Antibody Fv designs against a bacterial VWA domain-containing protein

The site on this bacterial VWA domain-containing protein mixes aromatic and aliphatic side chains with acidic and basic ones, across helices, strands and loops. A binder has to cover the greasy surface without burying charges that have no partner. All structures and outcomes here come from computation, not measurement.

Target: MGENLEKKSRILVILSDGWEKGDVEMLKKQMIIFKKGFKKIIWLNPNLKYDNYEPLCMGMAAAMPYIDYFLPCHNLKNLEAFIEIIKKI

Starting Fv: VH: QVQLVQSGSEVKKPGASVKVSCKASGYIFDFSNISWVRQAPGQGLEWMGWILPATSESKYGNNLQGRVTVTTDTSTATAYMEVRSLTSDDTAVYYCARMGFGPEQDRFGVWGQGTLVTVSS VL: DVVMTQSPLSLPVTLGQPASISCRSSQSLLFFGIFNPLNWFQQRPGQSPRRLIYKASNRSSGVPDRFSGSGSGTTFTLKISRVEAEDVGIYYCMQNLRLRYTFGQGTKVEIK

Numbering is sequential along each chain. Binder residues are marked VH or VL, and unmarked residues are the target's. Each design makes its swaps on the template, the best design so far, and is compared with it.

1. For VH F101M+D106K, both in CDR-H3, predicted affinity declines. In the template, VH F101 rests on Y53, while VH D106 has no lasting partner. The variant has no reliable pose, so the lost ring and the reversed charge cannot be judged separately. The starting Fv remains the template.

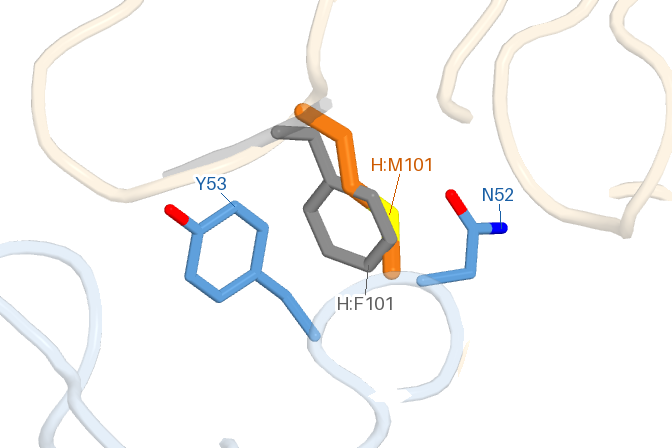
VH F101M near target N52 and Y53, with the old side chain gray, the new one orange and target residues blue, as in all close-ups. The close-ups each come from a single predicted structure, whose polar contacts are dashed; some don't hold up in repeat predictions, and the text doesn't count them.

2. VH F31M+F101Q with VL F31L+I34M is a drop, predicted to bind worse. VH F31 in CDR-H1 covers Y69, L71, F82 and I85, while the other three residues share Y53, A61 and A62. Three rings go at once, possibly disturbing both hydrophobic patches, but no dependable pose emerges to confirm this.

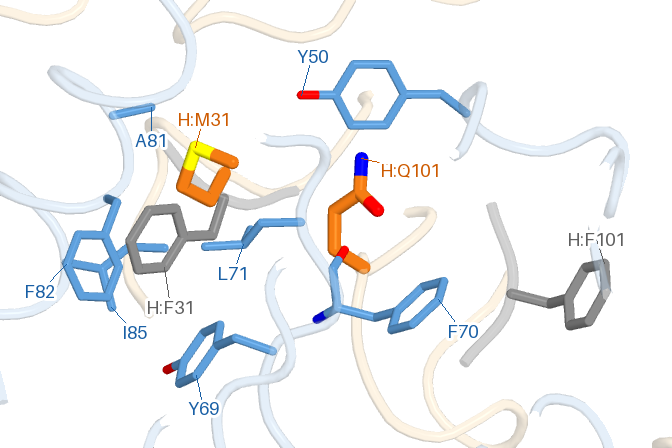
VH F31M+F101Q with target Y69, F70, L71, F82 and I85.

3. The predicted affinity of VL F32Y+I34L, in CDR-L1, comes out about even. The tyrosine keeps contact with L56, C57 and M58, gives up A61 and hydrogen-bonds to the L56 backbone. The leucine covers A61 and A62 as isoleucine does. The new bond may only repay the cost of desolvating the hydroxyl. Neither swap is kept.

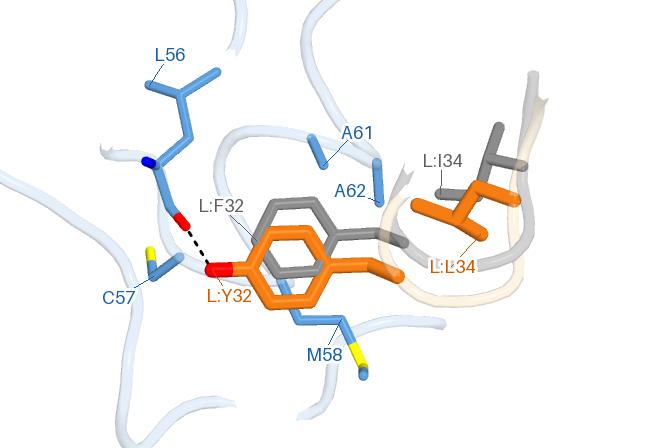
VL F32Y+I34L with target L56, C57, M58, A61 and A62.

4. Carrying VH F101M with VL F32L, the binder is impaired in predicted binding. The original rings meet Y53 and the L56 to A61 stretch, respectively. Both replacements are still hydrophobic, yet the model cannot place the variant with confidence, leaving the cause open.

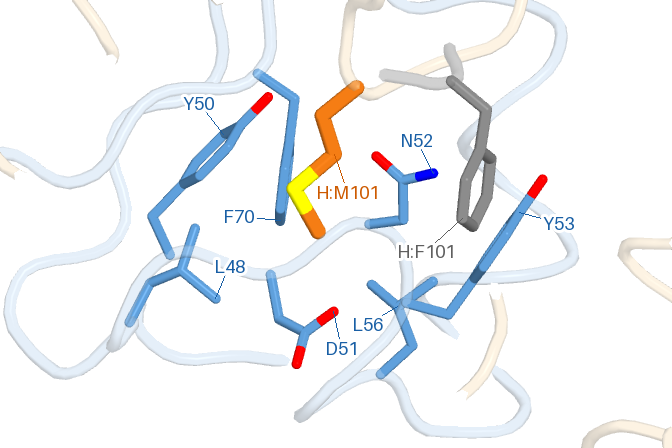
VH F101M with target D51, N52, Y53 and F70.

5. For VH K59E+P103V with VL F31W+F32I, computed affinity falls. VH K59 in CDR-H2 only grazes K49, and VH P103 in CDR-H3 sits against M64, P65 and I67. The two VL rings span Y53 to A61. Glutamate might suit a nearby lysine, but the pose is too uncertain to assess any one swap.

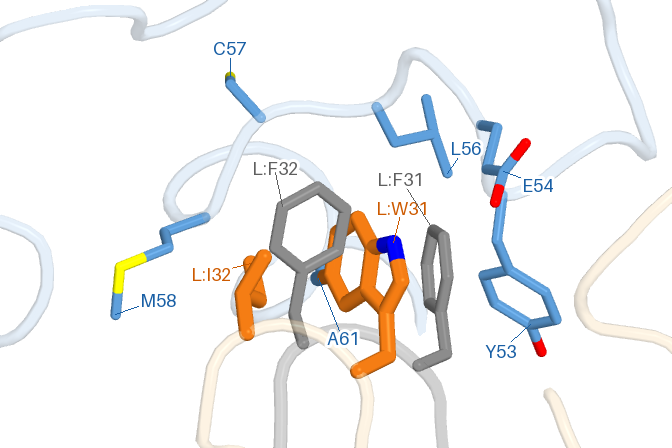
VL F31W+F32I with target Y53, L56, C57, M58 and A61.

6. VH E57Q with VL I34L brings no real predicted gain or loss. VH position 57 in CDR-H2 stays peripheral, brushing L48 and P72 instead of K49, P72 and N75. The leucine again covers A61 and A62, suggesting that this spot accepts either isomer. The template is unchanged.

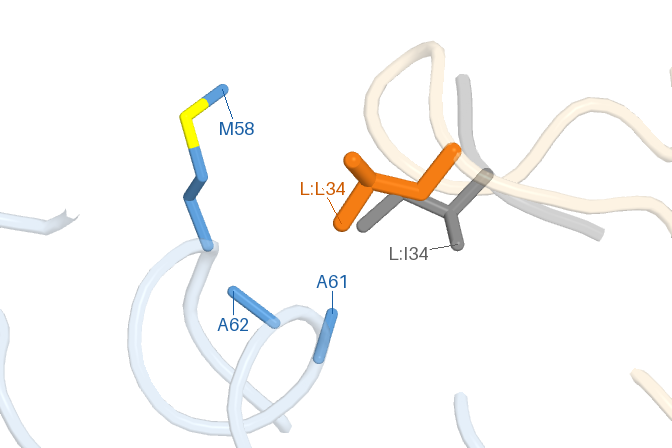
VL I34L with target M58, A61 and A62.

7. The modelled affinity of VH S56I+F101A comes out behind. VH S56 in CDR-H2 has no regular contact to lose, whereas alanine removes most of the side chain that meets Y53. That is a plausible cost, though the variant's placement is unresolved.

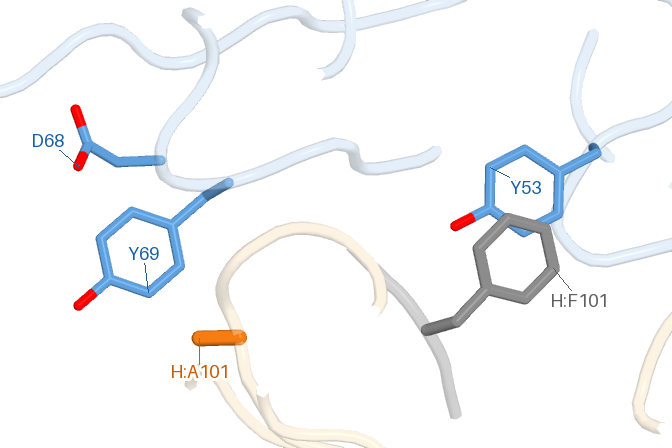
VH F101A laid onto the template's pose, with target Y53, D68 and Y69.

8. With VH F31V+F101W+P103W and VL F35M, the binder is expected to bind less well. Valine shortens the residue covering Y69, L71, F82 and I85, and VL F35 in CDR-L1 loses a ring that skims A61. Two tryptophans may crowd CDR-H3 near Y53 and M64, but there is no trustworthy pose in which to check.

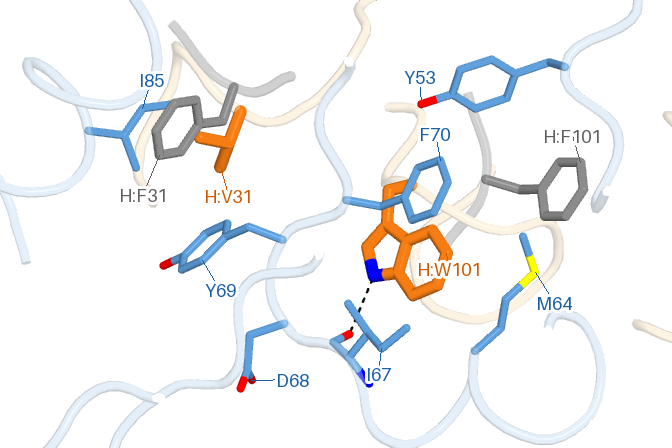
VH F31V+F101W with target Y53, M64, Y69, F70 and I85.

9. For VH L52M+T55V, both in CDR-H2, predicted affinity declines. VH L52 lies against L71 and P72, and VH T55 against N75. The swaps trade a branched side chain for a flexible one and remove a hydroxyl beside a polar residue. Either could matter, as the variant finds no settled pose.

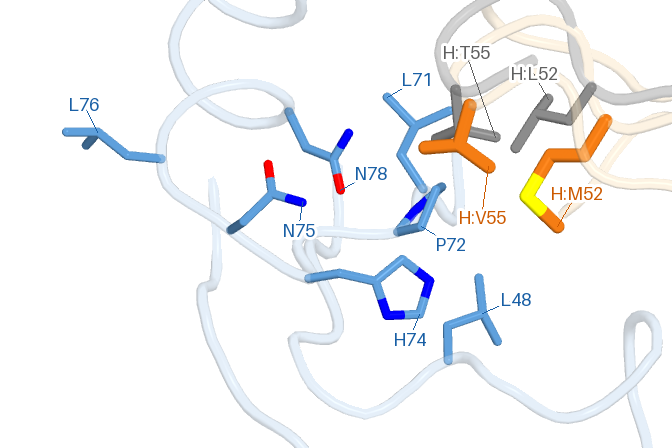
VH L52M+T55V with target L71, P72, H74, N75 and N78.

10. VH D30K+F31L+F101Y with VL F32S is a drop, with weaker binding predicted. VH D30 in CDR-H1 touches I85 and forms a salt bridge with K88, which lysine cannot reproduce. The other swaps alter contacts around F82, Y53 and M58. With the pose uncertain, charge repulsion is only one candidate explanation.

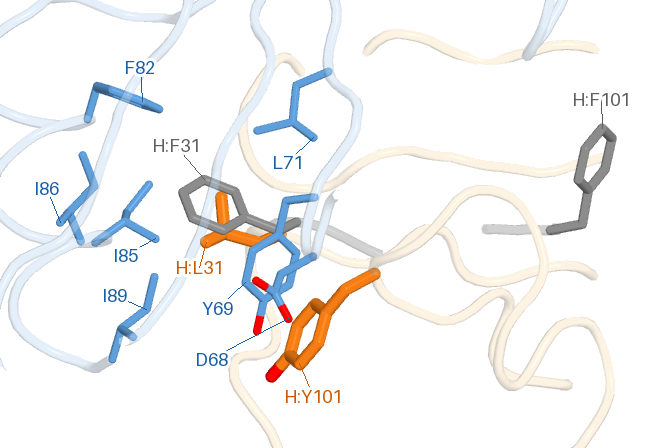
VH F31L+F101Y laid onto the template's pose, with target Y69, L71, F82 and I85.

11. The predicted affinity of VH F31L+N33Y+F101M with VL I34V comes out ahead. VH L31 keeps all of the ring's partners, and VH M101 still meets Y53. VH Y33 in CDR-H1 lightly reaches Y53, L71 and P72, where asparagine has no steady contact. VL V34 holds A61 but releases A62. The pose shifts, bringing VH A54 onto F82 and VH T55 onto N78 while breaking the K88 salt bridge. Since VH F31L and VH F101M also occur in weaker designs, their value probably depends on context. All four swaps enter the template.

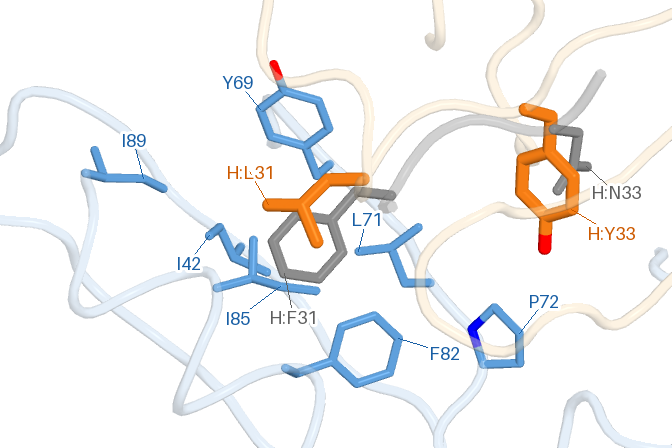
VH F31L+N33Y with target Y69, L71, P72, F82 and I85.

12. Carrying VH D30E+L31F+Y33F with VL V34A, the binder is severely impaired in predicted binding. The swaps enlarge two residues touching I85, remove the VH Y33 hydroxyl and shorten the residue on A61. The shifted CDR-H1 may have little room for extra bulk, but no credible pose supports a firm explanation.

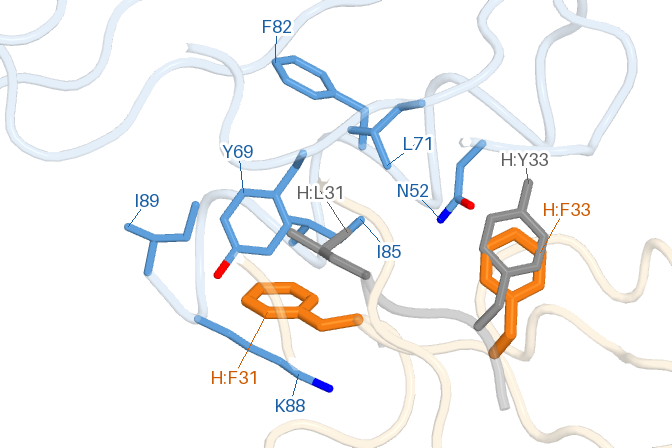
VH L31F+Y33F with target N52, Y69, L71, F82 and I85.

13. For VH K59V with VL F31M, computed affinity holds roughly steady. Valine grazes Y50 just as lysine does, while methionine exchanges the ring's contact with P55 for a faint one with E54. Neither position seems to contribute much in this pose, and neither swap is retained.

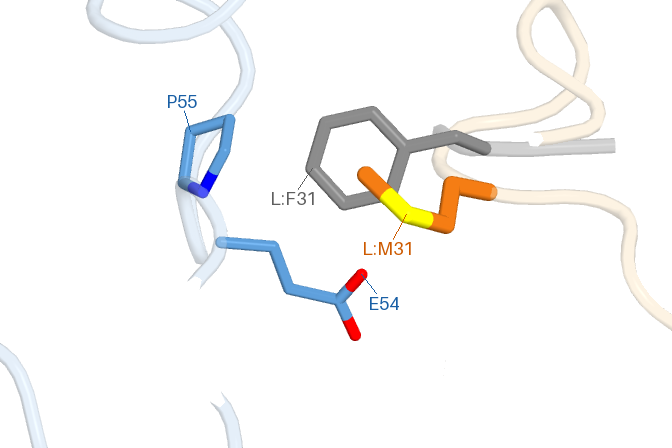
VL F31M with target E54 and P55.

14. VH P103K with VL L99A is a keeper, predicted to bind better. The proline touches M64. After another shift in pose, the lysine forms a salt bridge with D68 and backbone hydrogen bonds with I67 and D68, despite the like charge of K35 nearby. Replacing proline frees a backbone NH, which may help this pairing. In CDR-L3, VL L99 lies on D51, whereas alanine only skims Y50, N52 and E54. VH Y33 and VH M101 now reach D51, perhaps using the vacated space. Both swaps join the template and share the credit.

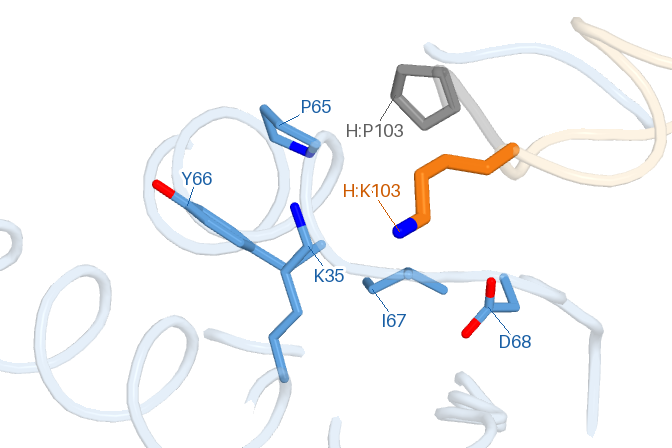
VH P103K, with the old binder laid onto the new pose, near target K35, I67 and D68.

15. The modelled affinity of VH G102E with VL Y101K comes out behind. VH G102 in CDR-H3 brushes I67 and D68, while glutamate presses against Y69 and the acidic D68. VL Y101 in CDR-L3 lies against D51 and hydrogen-bonds to its side chain and backbone, whereas lysine offers only a salt bridge. The VH E104 salt bridge to K40 also disappears. The new ion pair apparently cannot make up for these changes.

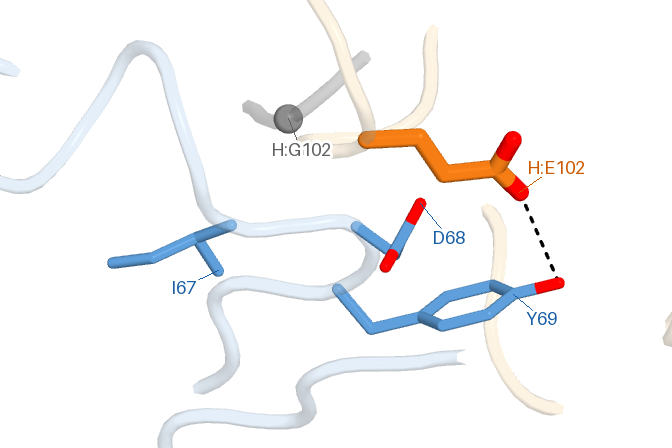
VH G102E with target I67, D68 and Y69.

16. With VH Y33T+L52T+T55N and VL F32R, the binder is expected to bind far more weakly. In the template, these positions cover D51, then L71 and P72, then N78 and F82, and finally C57, M58 and A61. Putting small polar or charged residues across so much packing surface is a likely cause, although the variant cannot be placed reliably.

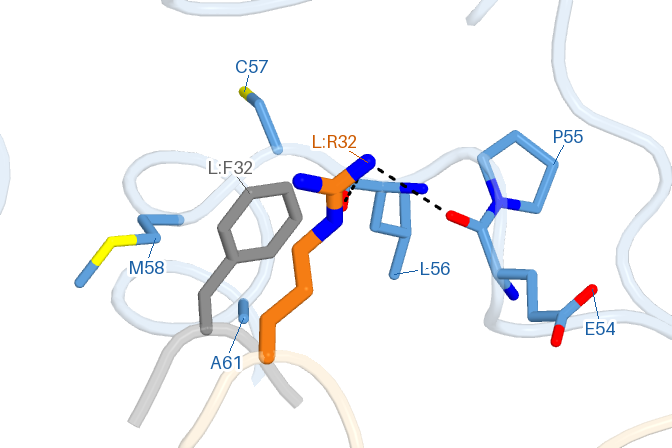
VL F32R with target E54, L56, C57, M58 and A61.

17. For VH R107Y with VL F32G, predicted affinity improves. VH R107 in CDR-H3 has no stable partner, and tyrosine just reaches D51. Glycine surrenders the ring's contacts with C57, M58 and A61, leaving a trace at M58. Elsewhere, VH M99 gains D51 and VH Q105 hydrogen-bonds to the F70 backbone, though VH M101 loses its own bond there. The loops may settle more easily, but the contacts do not clearly explain the gain. Both swaps are carried forward.

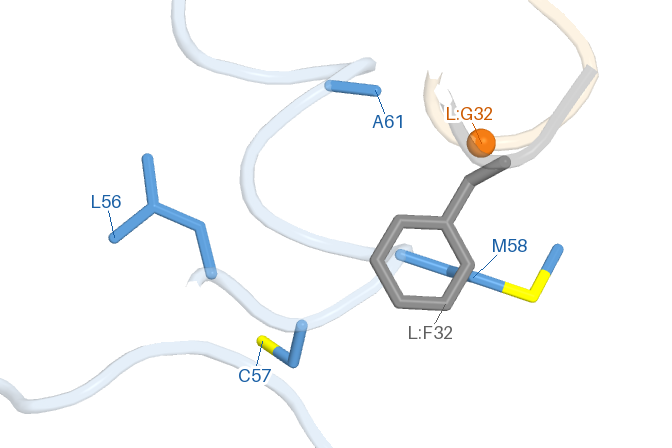
VL F32G with target L56, C57, M58 and A61.

18. VH D30G+D106K is a drop, predicted to bind much worse. Glycine nearly loses the aspartate's contact with I85, and VH position 106 has no steady target contact with either charge. However, VH M99 leaves D51, VH G100 loses its backbone bond to D51, and VH K103 loses its backbone bond to D68. This suggests an indirect disturbance of CDR-H3, though neither swap is tested alone.

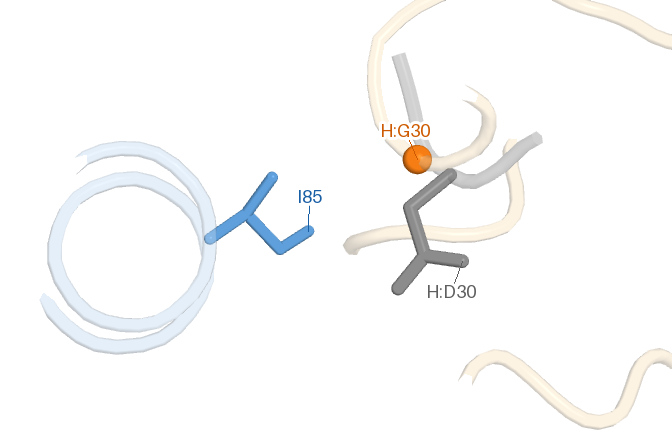
VH D30G with target I85.

The best design overall is design 17, which has a confidently modelled interface and is predicted to bind far better than the start. It carries VH F31L+N33Y+F101M+P103K+R107Y and VL F32G+I34V+L99A.

Final Fv: VH: QVQLVQSGSEVKKPGASVKVSCKASGYIFDLSYISWVRQAPGQGLEWMGWILPATSESKYGNNLQGRVTVTTDTSTATAYMEVRSLTSDDTAVYYCARMGMGKEQDYFGVWGQGTLVTVSS VL: DVVMTQSPLSLPVTLGQPASISCRSSQSLLFGGVFNPLNWFQQRPGQSPRRLIYKASNRSSGVPDRFSGSGSGTTFTLKISRVEAEDVGIYYCMQNLRARYTFGQGTKVEIK

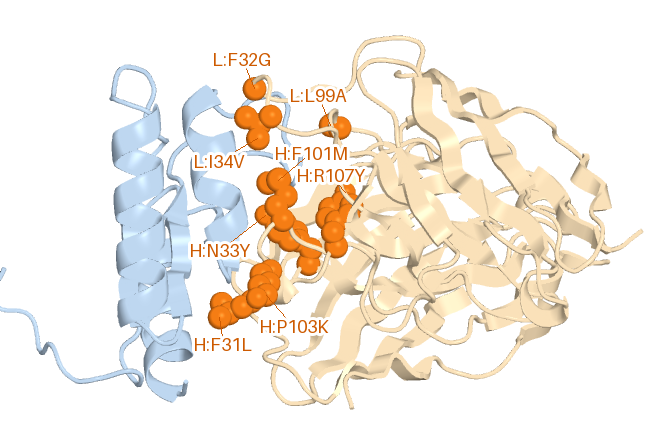
The whole final complex, with the target pale blue, the binder pale orange and side chains that differ from the start as orange spheres.

The predictions favor a binder that combines hydrophobic cover with backbone hydrogen bonds. The patch formed by Y69, L71, P72, F82 and I85 takes modest aliphatic side chains at VH L31, VH L52 and VH A54, with VH T55 at its polar edge. Flexible VH M101 spans D51 to Y53, M64 and F70, while the rings of VL F31 and VL F35 cover Y53 and A61.

D51 is best served by hydrogen bonds from VL Y101 and the backbone of VH G100 and VH M101, with VH Y33 alongside. Near D68, the favored arrangement is a non-proline backbone at VH K103 and VH E104, both bonding to the target's main chain. VH E104 also pairs with K40, and VL R98 with E54. Small residues suffice at VL 32 and VL 99, and the K88 salt bridge appears dispensable.

Because every design combines swaps, the cautions are inferences. The predictions argue against an acid at VH 102, lysine at VH 106 or VL 101, replacing VH D30, and making the CDR-H2 packing surface more polar.